Engineer: The target is the ribonuclease VapC, or possibly one domain of it: MLYLLDTNSYIYLLSGTYPSLASRVAASDAGSIGMSAIVFAELAIGSANGKLPPIDVIDDILAATPLIAFDEVAARAYARVPFRRARFDRLLAAHALSIGAVVVTNNEADFADVPGLKIENWTKA

The starting design is a 92-residue minibinder: QDVARTMEPVIKIFGKRIREKLEKVRRNPGDERLRRKFRNRVRSLLEYMAETVKRNKRAGRKVDEELLFSIMRKHGFPEEYIERLRRLIREN

A model of the two together, with the target as the first chain:
């Protein structure tokens, strides 16, 4: 099973605040967790605006986590995602659909309206 | 569970990256730009780890620093970097 963590899940993982999230990441097979290019873009904007984590830390994570390009299949899947103002989560949902991935999020309500999307919350025990 | 243990999967990633970058610098001894880049990345990482410890403490979560340092040793952090982190945690 392929997993795409949302941006907040990476922030929580790096900050050490949720043991269940850390445990699930540690138990995951190599290569089963990918970073969407959409998530990387959101993290990079945060870093450019002075937020933690800094880009150097994000780059270290990328060495351990394959970066998944947002391609034509993802772009076409975007048409099937209900429109909302929060564009990053809409693009992440489309990306996950396009590759058959599960979205890992602590904010399930943001994705509950996306038909066919599998969602898991690793901050819950 | 102590924050130090919760951070272990990420500390493992960081330790692997430090080892890989050290090897690259050692293979290219004349490359001053590479050496400077590595020093800057280590500084950035240690400062981030220190801030993470401080933020957890401010939020009321316990951080066993000696456990954190033992986990860092387990995952290949040079003792020099562990001592730098200890100093950064104590500062400001």
């Amino acid at each position: 099973m392929l997993y795409l963590l949302d941006t907040n899940s990476y922030i929580y993982l790096l900050s050490g605040t949720y043991p269940s999230l850390a445990s699930r990441v540690a138990a995951s097979d190599a290569g089963s967790i990918g970073m969407s290019a959409i998530v990387f873009a959101e993290l990079a904007i945060g870093s450019a605006n002075g937020k933690l984590p800094p880009i150097d830390v994000i780059d270290d994570i990328l060495a351990a986590t394959p970066l998944i390009a947002f391609d034509e299949v993802a772009a076409r899947a975007y048409a099937r995602v209900p429109f909302r103002r929060a564009r990053f989560d809409r693009l992440l949902a489309a990306h996950a659909l396009s590759i058959g991935a599960v979205v890992v999020t602590n904010n399930e309500a943001d994705f509950a309206d996306v038909p066919g999307l599998k969602i898991e919350n690793w901050t819950k025990a | 569970q102590d924050v130090a243990r919760t951070m272990e999967p990420v500390i493992k990633i960081f330790g692997k990256r430090i080892r890989e970058k050290l090897e690259k610098v050692r293979r290219n001894p004349g490359d001053e730009r590479l050496r400077r880049k590595f020093r800057n990345r280590v500084r950035s990482l240690l400062e981030y780890m220190a801030e993470t410890v401080k933020r957890n403490k401010r939020a009321g979560r316990k951080v066993d620093e000696e456990l954190l340092f033992s986990i860092m040793r387990k995952h290949g952090f040079p003792e020099e970097y562990i001592e730098r982190l200890r100093r950064l945690i104590r500062e400001n």

Where do they meet?

Analyst: Binder helices 1 and 2 cover a largely nonpolar target surface that includes Leu13, Leu14, Ala22, Leu52, Pro53, Pro54 and Val57. Beside it lie the target's Ser15 to Pro19 stretch and its acidic Asp56 and Asp60. Every structure and binding effect here is predicted by a model, and none is an experimental measurement.

Engineer: In binder helix 2, Asn56 hydrogen-bonds to the backbone of target Ser15. What does p.Asn56Asp do?

Analyst: The modelled interface deteriorates sharply. The aspartate makes no stable contact, although binder Val3 now meets target Gly16 and binder Tyr48 bonds to the backbone of target Leu14. Asparagine probably donates a hydrogen bond to a backbone carbonyl, which a carboxylate cannot do.

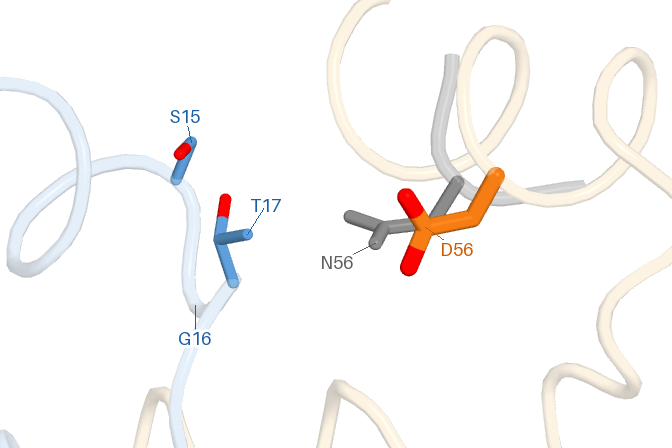
The p.Asn56Asp mutation near target Ser15, Gly16 and Thr17, with the old side chain gray, the new one orange and target residues blue. In every panel, a dashed line is a polar contact in that particular model; a bond that most other predictions lack is treated as absent in the text.

Engineer: Pro9, in binder helix 1, rests on target Ala22 and Ala26. What about p.Pro9Val?

Analyst: The modelled interface improves, and this mutant becomes the current lead. Valine keeps both alanines and reaches target Val25, while binder Ser44 gains a hydrogen bond to target Asp56. A branched nonpolar side chain seems to fill this patch better, and replacing proline may also steady the helix.

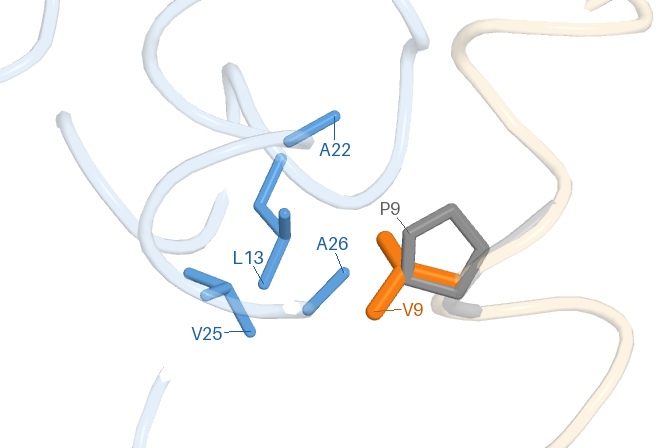
The p.Pro9Val mutation with target Leu13, Ala22, Val25 and Ala26.

Engineer: Asn40 in binder helix 2 only grazes target Asp56. How does p.Asn40His compare?

Analyst: The modelled interface is essentially unchanged, so the current lead stays. Histidine is just as peripheral, and losing the bond from binder Ser44 to target Asp56 has no evident cost.

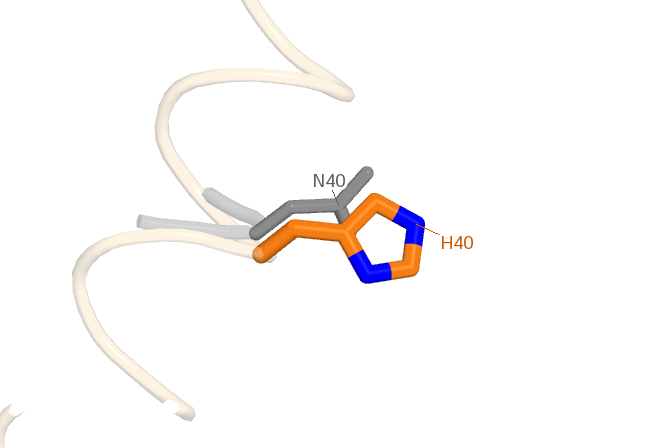
The p.Asn40His mutation, with no target residue close enough to draw.

Engineer: Tyr48 in binder helix 2 lies against target Leu14, Leu52, Pro53, Pro54 and Val57. And p.Tyr48Leu?

Analyst: The modelled interface holds level, and the mutation is not kept. Leucine gives up target Leu14 but retains the rest. Other contacts reshuffle: binder Arg41 loses a salt bridge to target Asp56, for example, while binder Val3 gains target Gly16. This hydrophobic patch apparently does not require a ring.

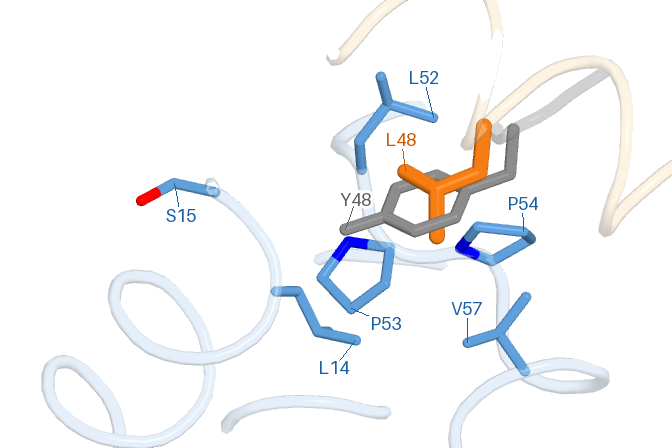
The p.Tyr48Leu mutation among target Leu14, Leu52, Pro53, Pro54 and Val57.

Engineer: Arg17 in binder helix 1 touches target Ala63 and forms a salt bridge with target Asp60. What follows from p.Arg17Trp?

Analyst: A large deterioration of the modelled interface, with no reliable placement of the binder. Tryptophan removes the charge pairing and puts a rigid ring by a carboxylate, either of which could be responsible.

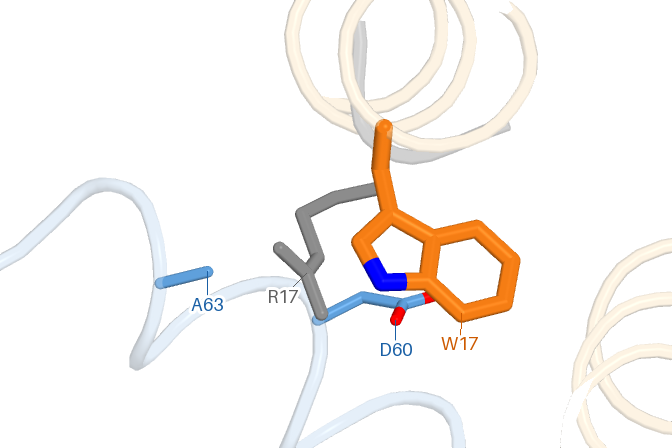
The p.Arg17Trp mutant laid onto the earlier design's pose, with target Asp60 and Ala63.

Engineer: Back at binder Asn56, with its bond to the target Ser15 backbone, what does p.Asn56Phe give?

Analyst: The modelled interface deteriorates severely, and the binding pose becomes uncertain. Phenylalanine and aspartate differ greatly, but both lack a side-chain donor, which supports the idea that this hydrogen bond matters.

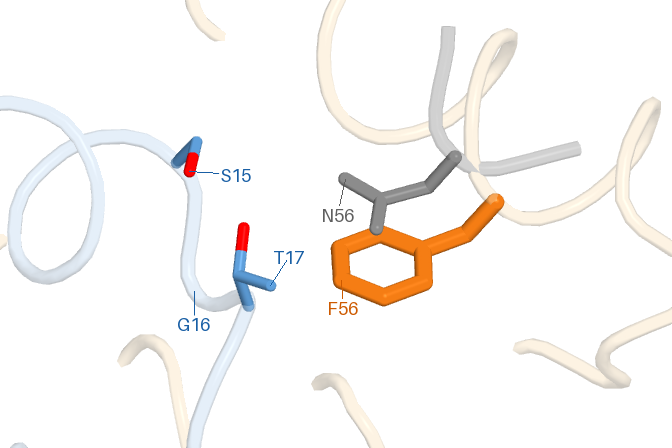
The p.Asn56Phe mutation beside target Ser15, Gly16 and Thr17.

Engineer: Lys21 in binder helix 1 also forms a salt bridge with target Asp60. What happens with p.Lys21Ile?

Analyst: Here the modelled interface deteriorates markedly. Isoleucine makes no lasting target contact, and the binder Ser44 bond to target Asp56 disappears. A long, positive side chain probably suits the approach to this acidic surface.

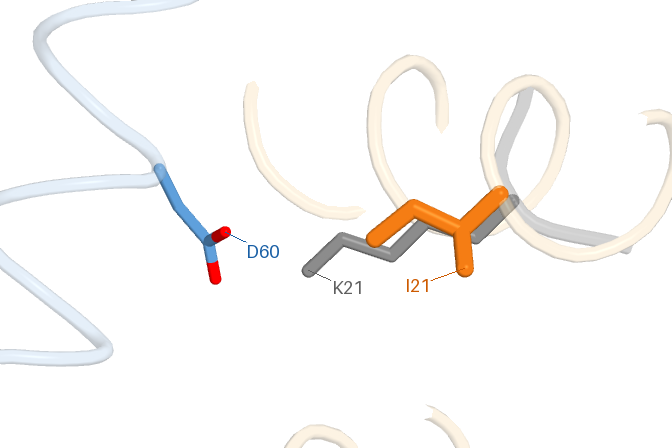
The p.Lys21Ile mutation with target Asp60.

Engineer: Arg55 in binder helix 2 leans on target Leu52. How does p.Arg55Lys fare?

Analyst: It leaves the modelled interface about where it was and is not adopted. Lysine has no persistent target contact, and the binder Ser44 hydrogen bond drops out. Both lost contacts look dispensable.

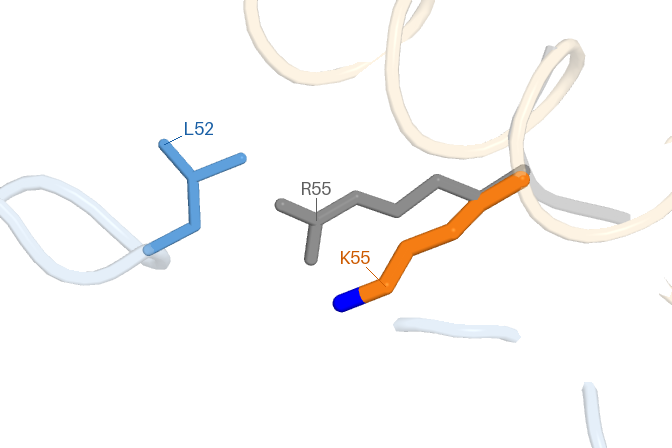
The p.Arg55Lys mutation with target Leu52.

Engineer: Thr52 in binder helix 2 sits against target Ser15. What is the effect of p.Thr52Tyr?

Analyst: The modelled interface deteriorates greatly, and no dependable pose emerges. The ring is probably too large for a position so close to the target backbone.

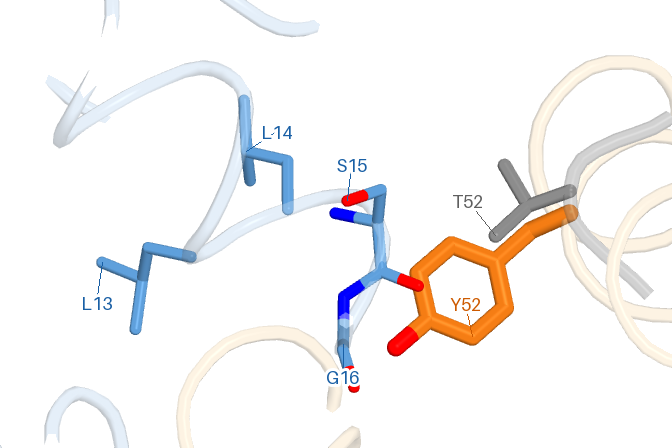
The p.Thr52Tyr mutation beside target Leu13, Leu14, Ser15 and Gly16.

Engineer: And p.Thr52Ile, at that same contact with target Ser15?

Analyst: There is no appreciable change in the modelled interface, so threonine stays. Isoleucine still meets target Ser15. It is branched like threonine but has no hydroxyl, suggesting that shape matters more here than polarity.

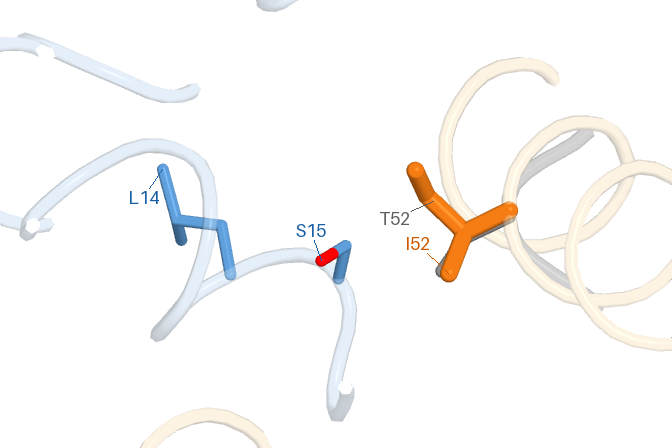
The p.Thr52Ile mutation with target Leu14 and Ser15.

Engineer: Binder Tyr48 still spans target Leu14, Leu52, Pro53, Pro54 and Val57. What about p.Tyr48Phe?

Analyst: This improves the modelled interface and joins Val9 in the current lead. Phenylalanine touches the same residues, so the contacts alone do not explain the gain. Shedding a hydroxyl may favor burial in this patch. Leucine sheds it too, but may forfeit the benefit by falling short of target Leu14.

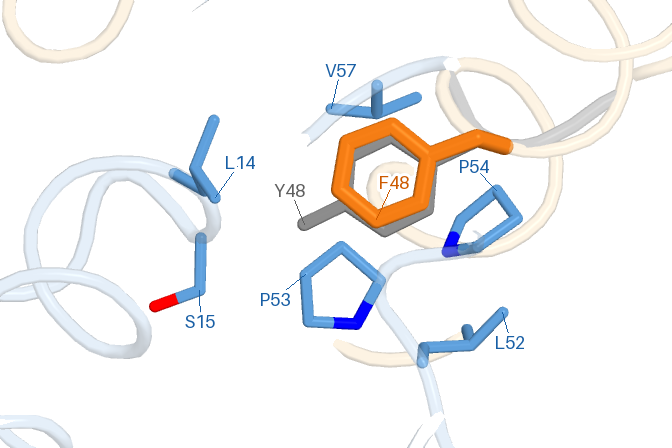
The p.Tyr48Phe mutation among target Leu14, Leu52, Pro53, Pro54 and Val57.

Engineer: Leu45 in binder helix 2 just brushes target Val57 and Asp60. What does p.Leu45Asn bring?

Analyst: The modelled interface deteriorates. Asparagine does hydrogen-bond to target Asp60, but binder helix 1 changes its contacts: Thr6 trades target Pro19 for Tyr18, Ile13 gains target Asp60, and Val9 and Val10 lose target Val25 and Leu13, respectively. Leucine may support helix packing that is worth more than the new bond.

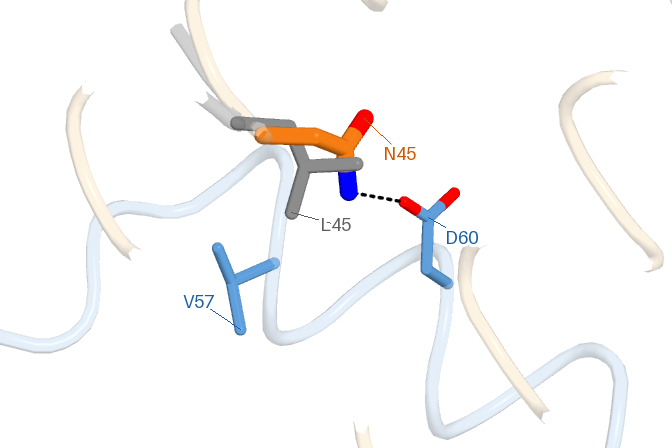
The p.Leu45Asn mutation with target Val57 and Asp60.

Engineer: Arg5 in binder helix 1 has no regular partner on the target. What of p.Arg5Lys?

Analyst: The modelled interface stays much the same, as expected when charge is conserved and lysine also stays clear of the target. The current lead is retained.

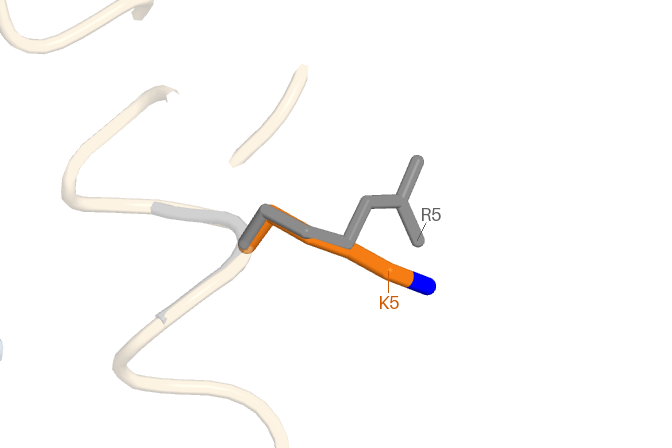
The p.Arg5Lys mutation, with no target residue near enough to show.

Engineer: In the current lead, Arg41 of binder helix 2 forms a salt bridge with target Asp60. What does p.Arg41Tyr do?

Analyst: The modelled interface improves, making this mutant the current lead. Tyrosine lies against target Asp56 and Asp60 and hydrogen-bonds to the latter, while binder Ile13 shifts from target Ile61 to Asp60. The ring likely adds packing while the hydroxyl preserves a polar partner for the carboxylate.

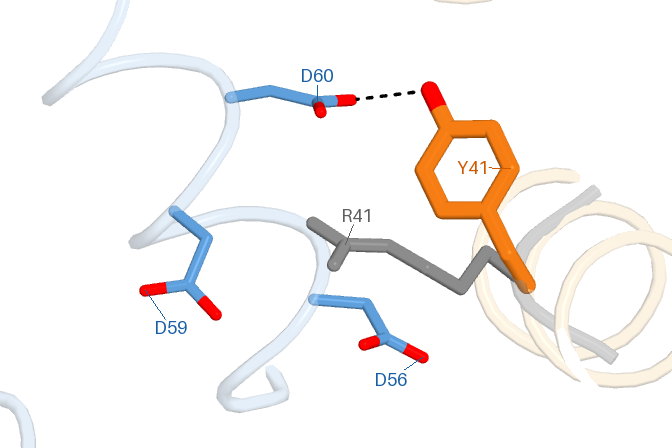
The p.Arg41Tyr mutation with target Asp56, Asp59 and Asp60.

Engineer: Thr6 in binder helix 1 nestles against target Gly16 and Pro19. How about p.Thr6Tyr?

Analyst: That mutant's modelled interface deteriorates substantially. Tyrosine keeps those contacts, but binder Gln1 loses target Pro19 and binder Val9 loses target Ala22 and Val25. The added bulk may prop the helix away from the target.

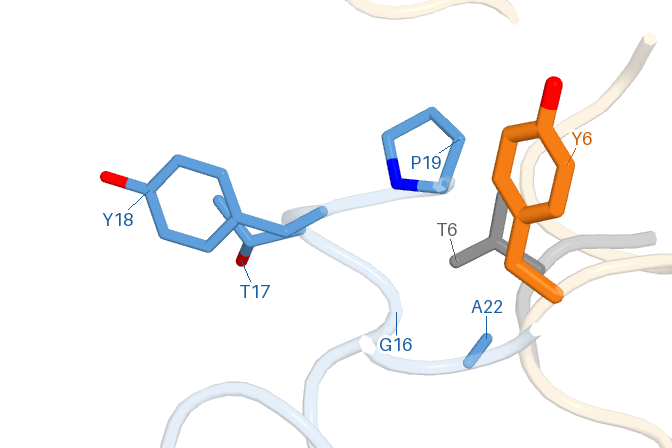
The p.Thr6Tyr mutation with target Gly16, Thr17, Tyr18, Pro19 and Ala22.

Engineer: Gln1, in the binder's opening loop, touches target Pro19. And p.Gln1Glu?

Analyst: It makes little difference to the modelled interface and is not carried forward. Glutamate only skims target Pro19, so this terminal contact probably contributes little.

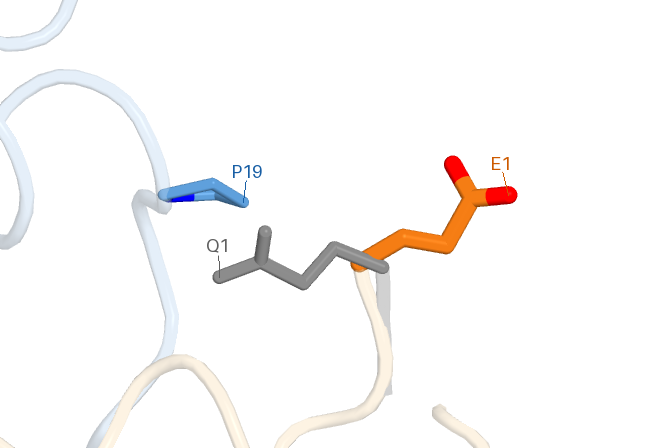
The p.Gln1Glu mutation with target Pro19.

Engineer: Binder Tyr41 covers target Asp56 and Asp60 and bonds to the latter. What happens with p.Tyr41Phe?

Analyst: The modelled interface deteriorates steeply, leaving the pose unresolved. Only the hydroxyl is removed. Arginine and tyrosine can both donate a hydrogen bond to target Asp60, whereas a bare ring probably shields the acid without compensating it.

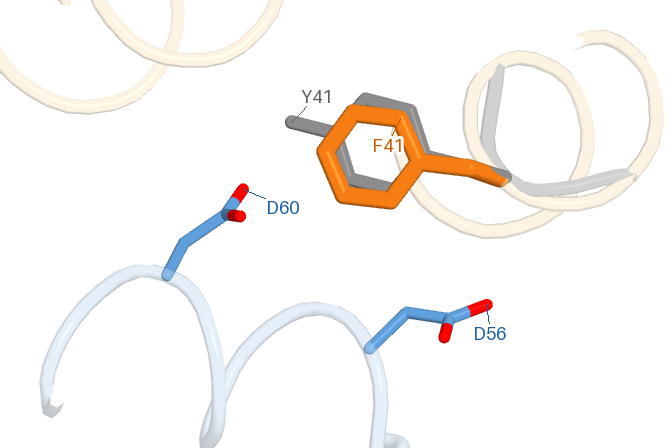
The p.Tyr41Phe mutant overlaid on the earlier design's pose, with target Asp56 and Asp60.

Engineer: Binder Val9 contacts target Ala22, Val25 and Ala26. What does p.Val9Lys give?

Analyst: A major deterioration in the modelled interface, without a trustworthy pose. Proline and valine are compact and nonpolar, while lysine likely forces a long, charged side chain into a hydrophobic patch.

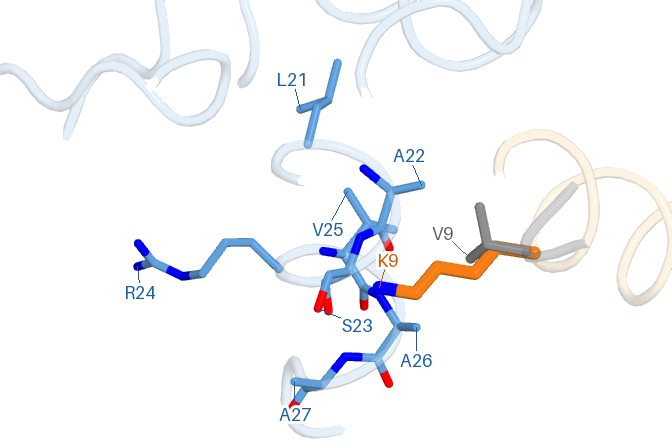
The p.Val9Lys mutant laid onto the earlier design's pose, with target residues including Ala22, Val25 and Ala26.

Engineer: Returning to binder Thr6, against target Gly16 and Pro19, how does p.Thr6Leu fare?

Analyst: The modelled interface deteriorates heavily. Leucine holds those contacts, but binder Val3 loses target Gly16 and binder Val9 again loses target Ala22 and Val25. As with tyrosine, a larger side chain appears to cost its neighbors their fit.

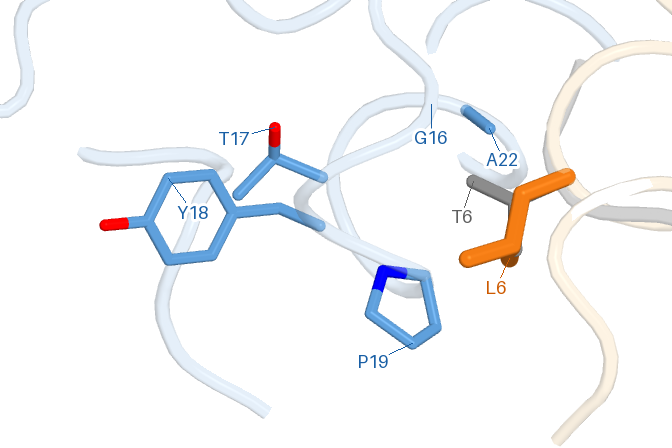
The p.Thr6Leu mutation with target Gly16, Thr17, Tyr18, Pro19 and Ala22.

Engineer: Which design is best overall?

Analyst: The one carrying p.Pro9Val, p.Tyr48Phe and p.Arg41Tyr. Its modelled interface improves greatly over the start, and its pose is confidently predicted.

Its sequence is: QDVARTMEVVIKIFGKRIREKLEKVRRNPGDERLRRKFRNYVRSLLEFMAETVKRNKRAGRKVDEELLFSIMRKHGFPEEYIERLRRLIREN

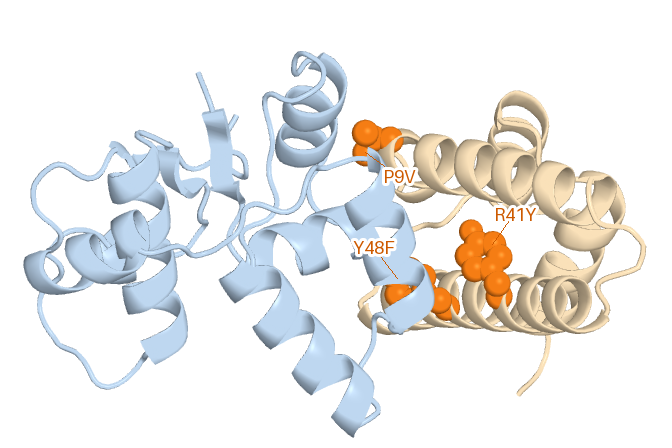
The whole final complex, with the target pale blue, the binder pale orange and side chains that differ from the start as orange spheres.

Engineer: So what does this target want from a binder?

Analyst: The predictions favor nonpolar side chains on its hydrophobic patches: valine at binder position 9 against target Ala22, Val25 and Ala26, and phenylalanine at binder position 48 between target Leu14 and Val57. Binder Val10, Ile13 and Phe14 add packing but are not varied here, and binder Leu45 seems to provide support.

Around target Asp60, they favor positive charges and hydrogen-bond donors, namely binder Arg17, Lys21 and Tyr41. Along the target's Ser15 to Pro19 stretch, they favor a donor at binder Asn56 and compact residues at binder positions 6 and 52. Binder positions 1, 5, 40 and 55 tolerate the substitutions tried.

The predictions argue against anything bulkier than threonine at binder position 6, a large ring at 52, a charge at 9, a polar replacement at 45, and side chains that cannot donate to the target's Asp60 or Ser15 backbone where the binder now does.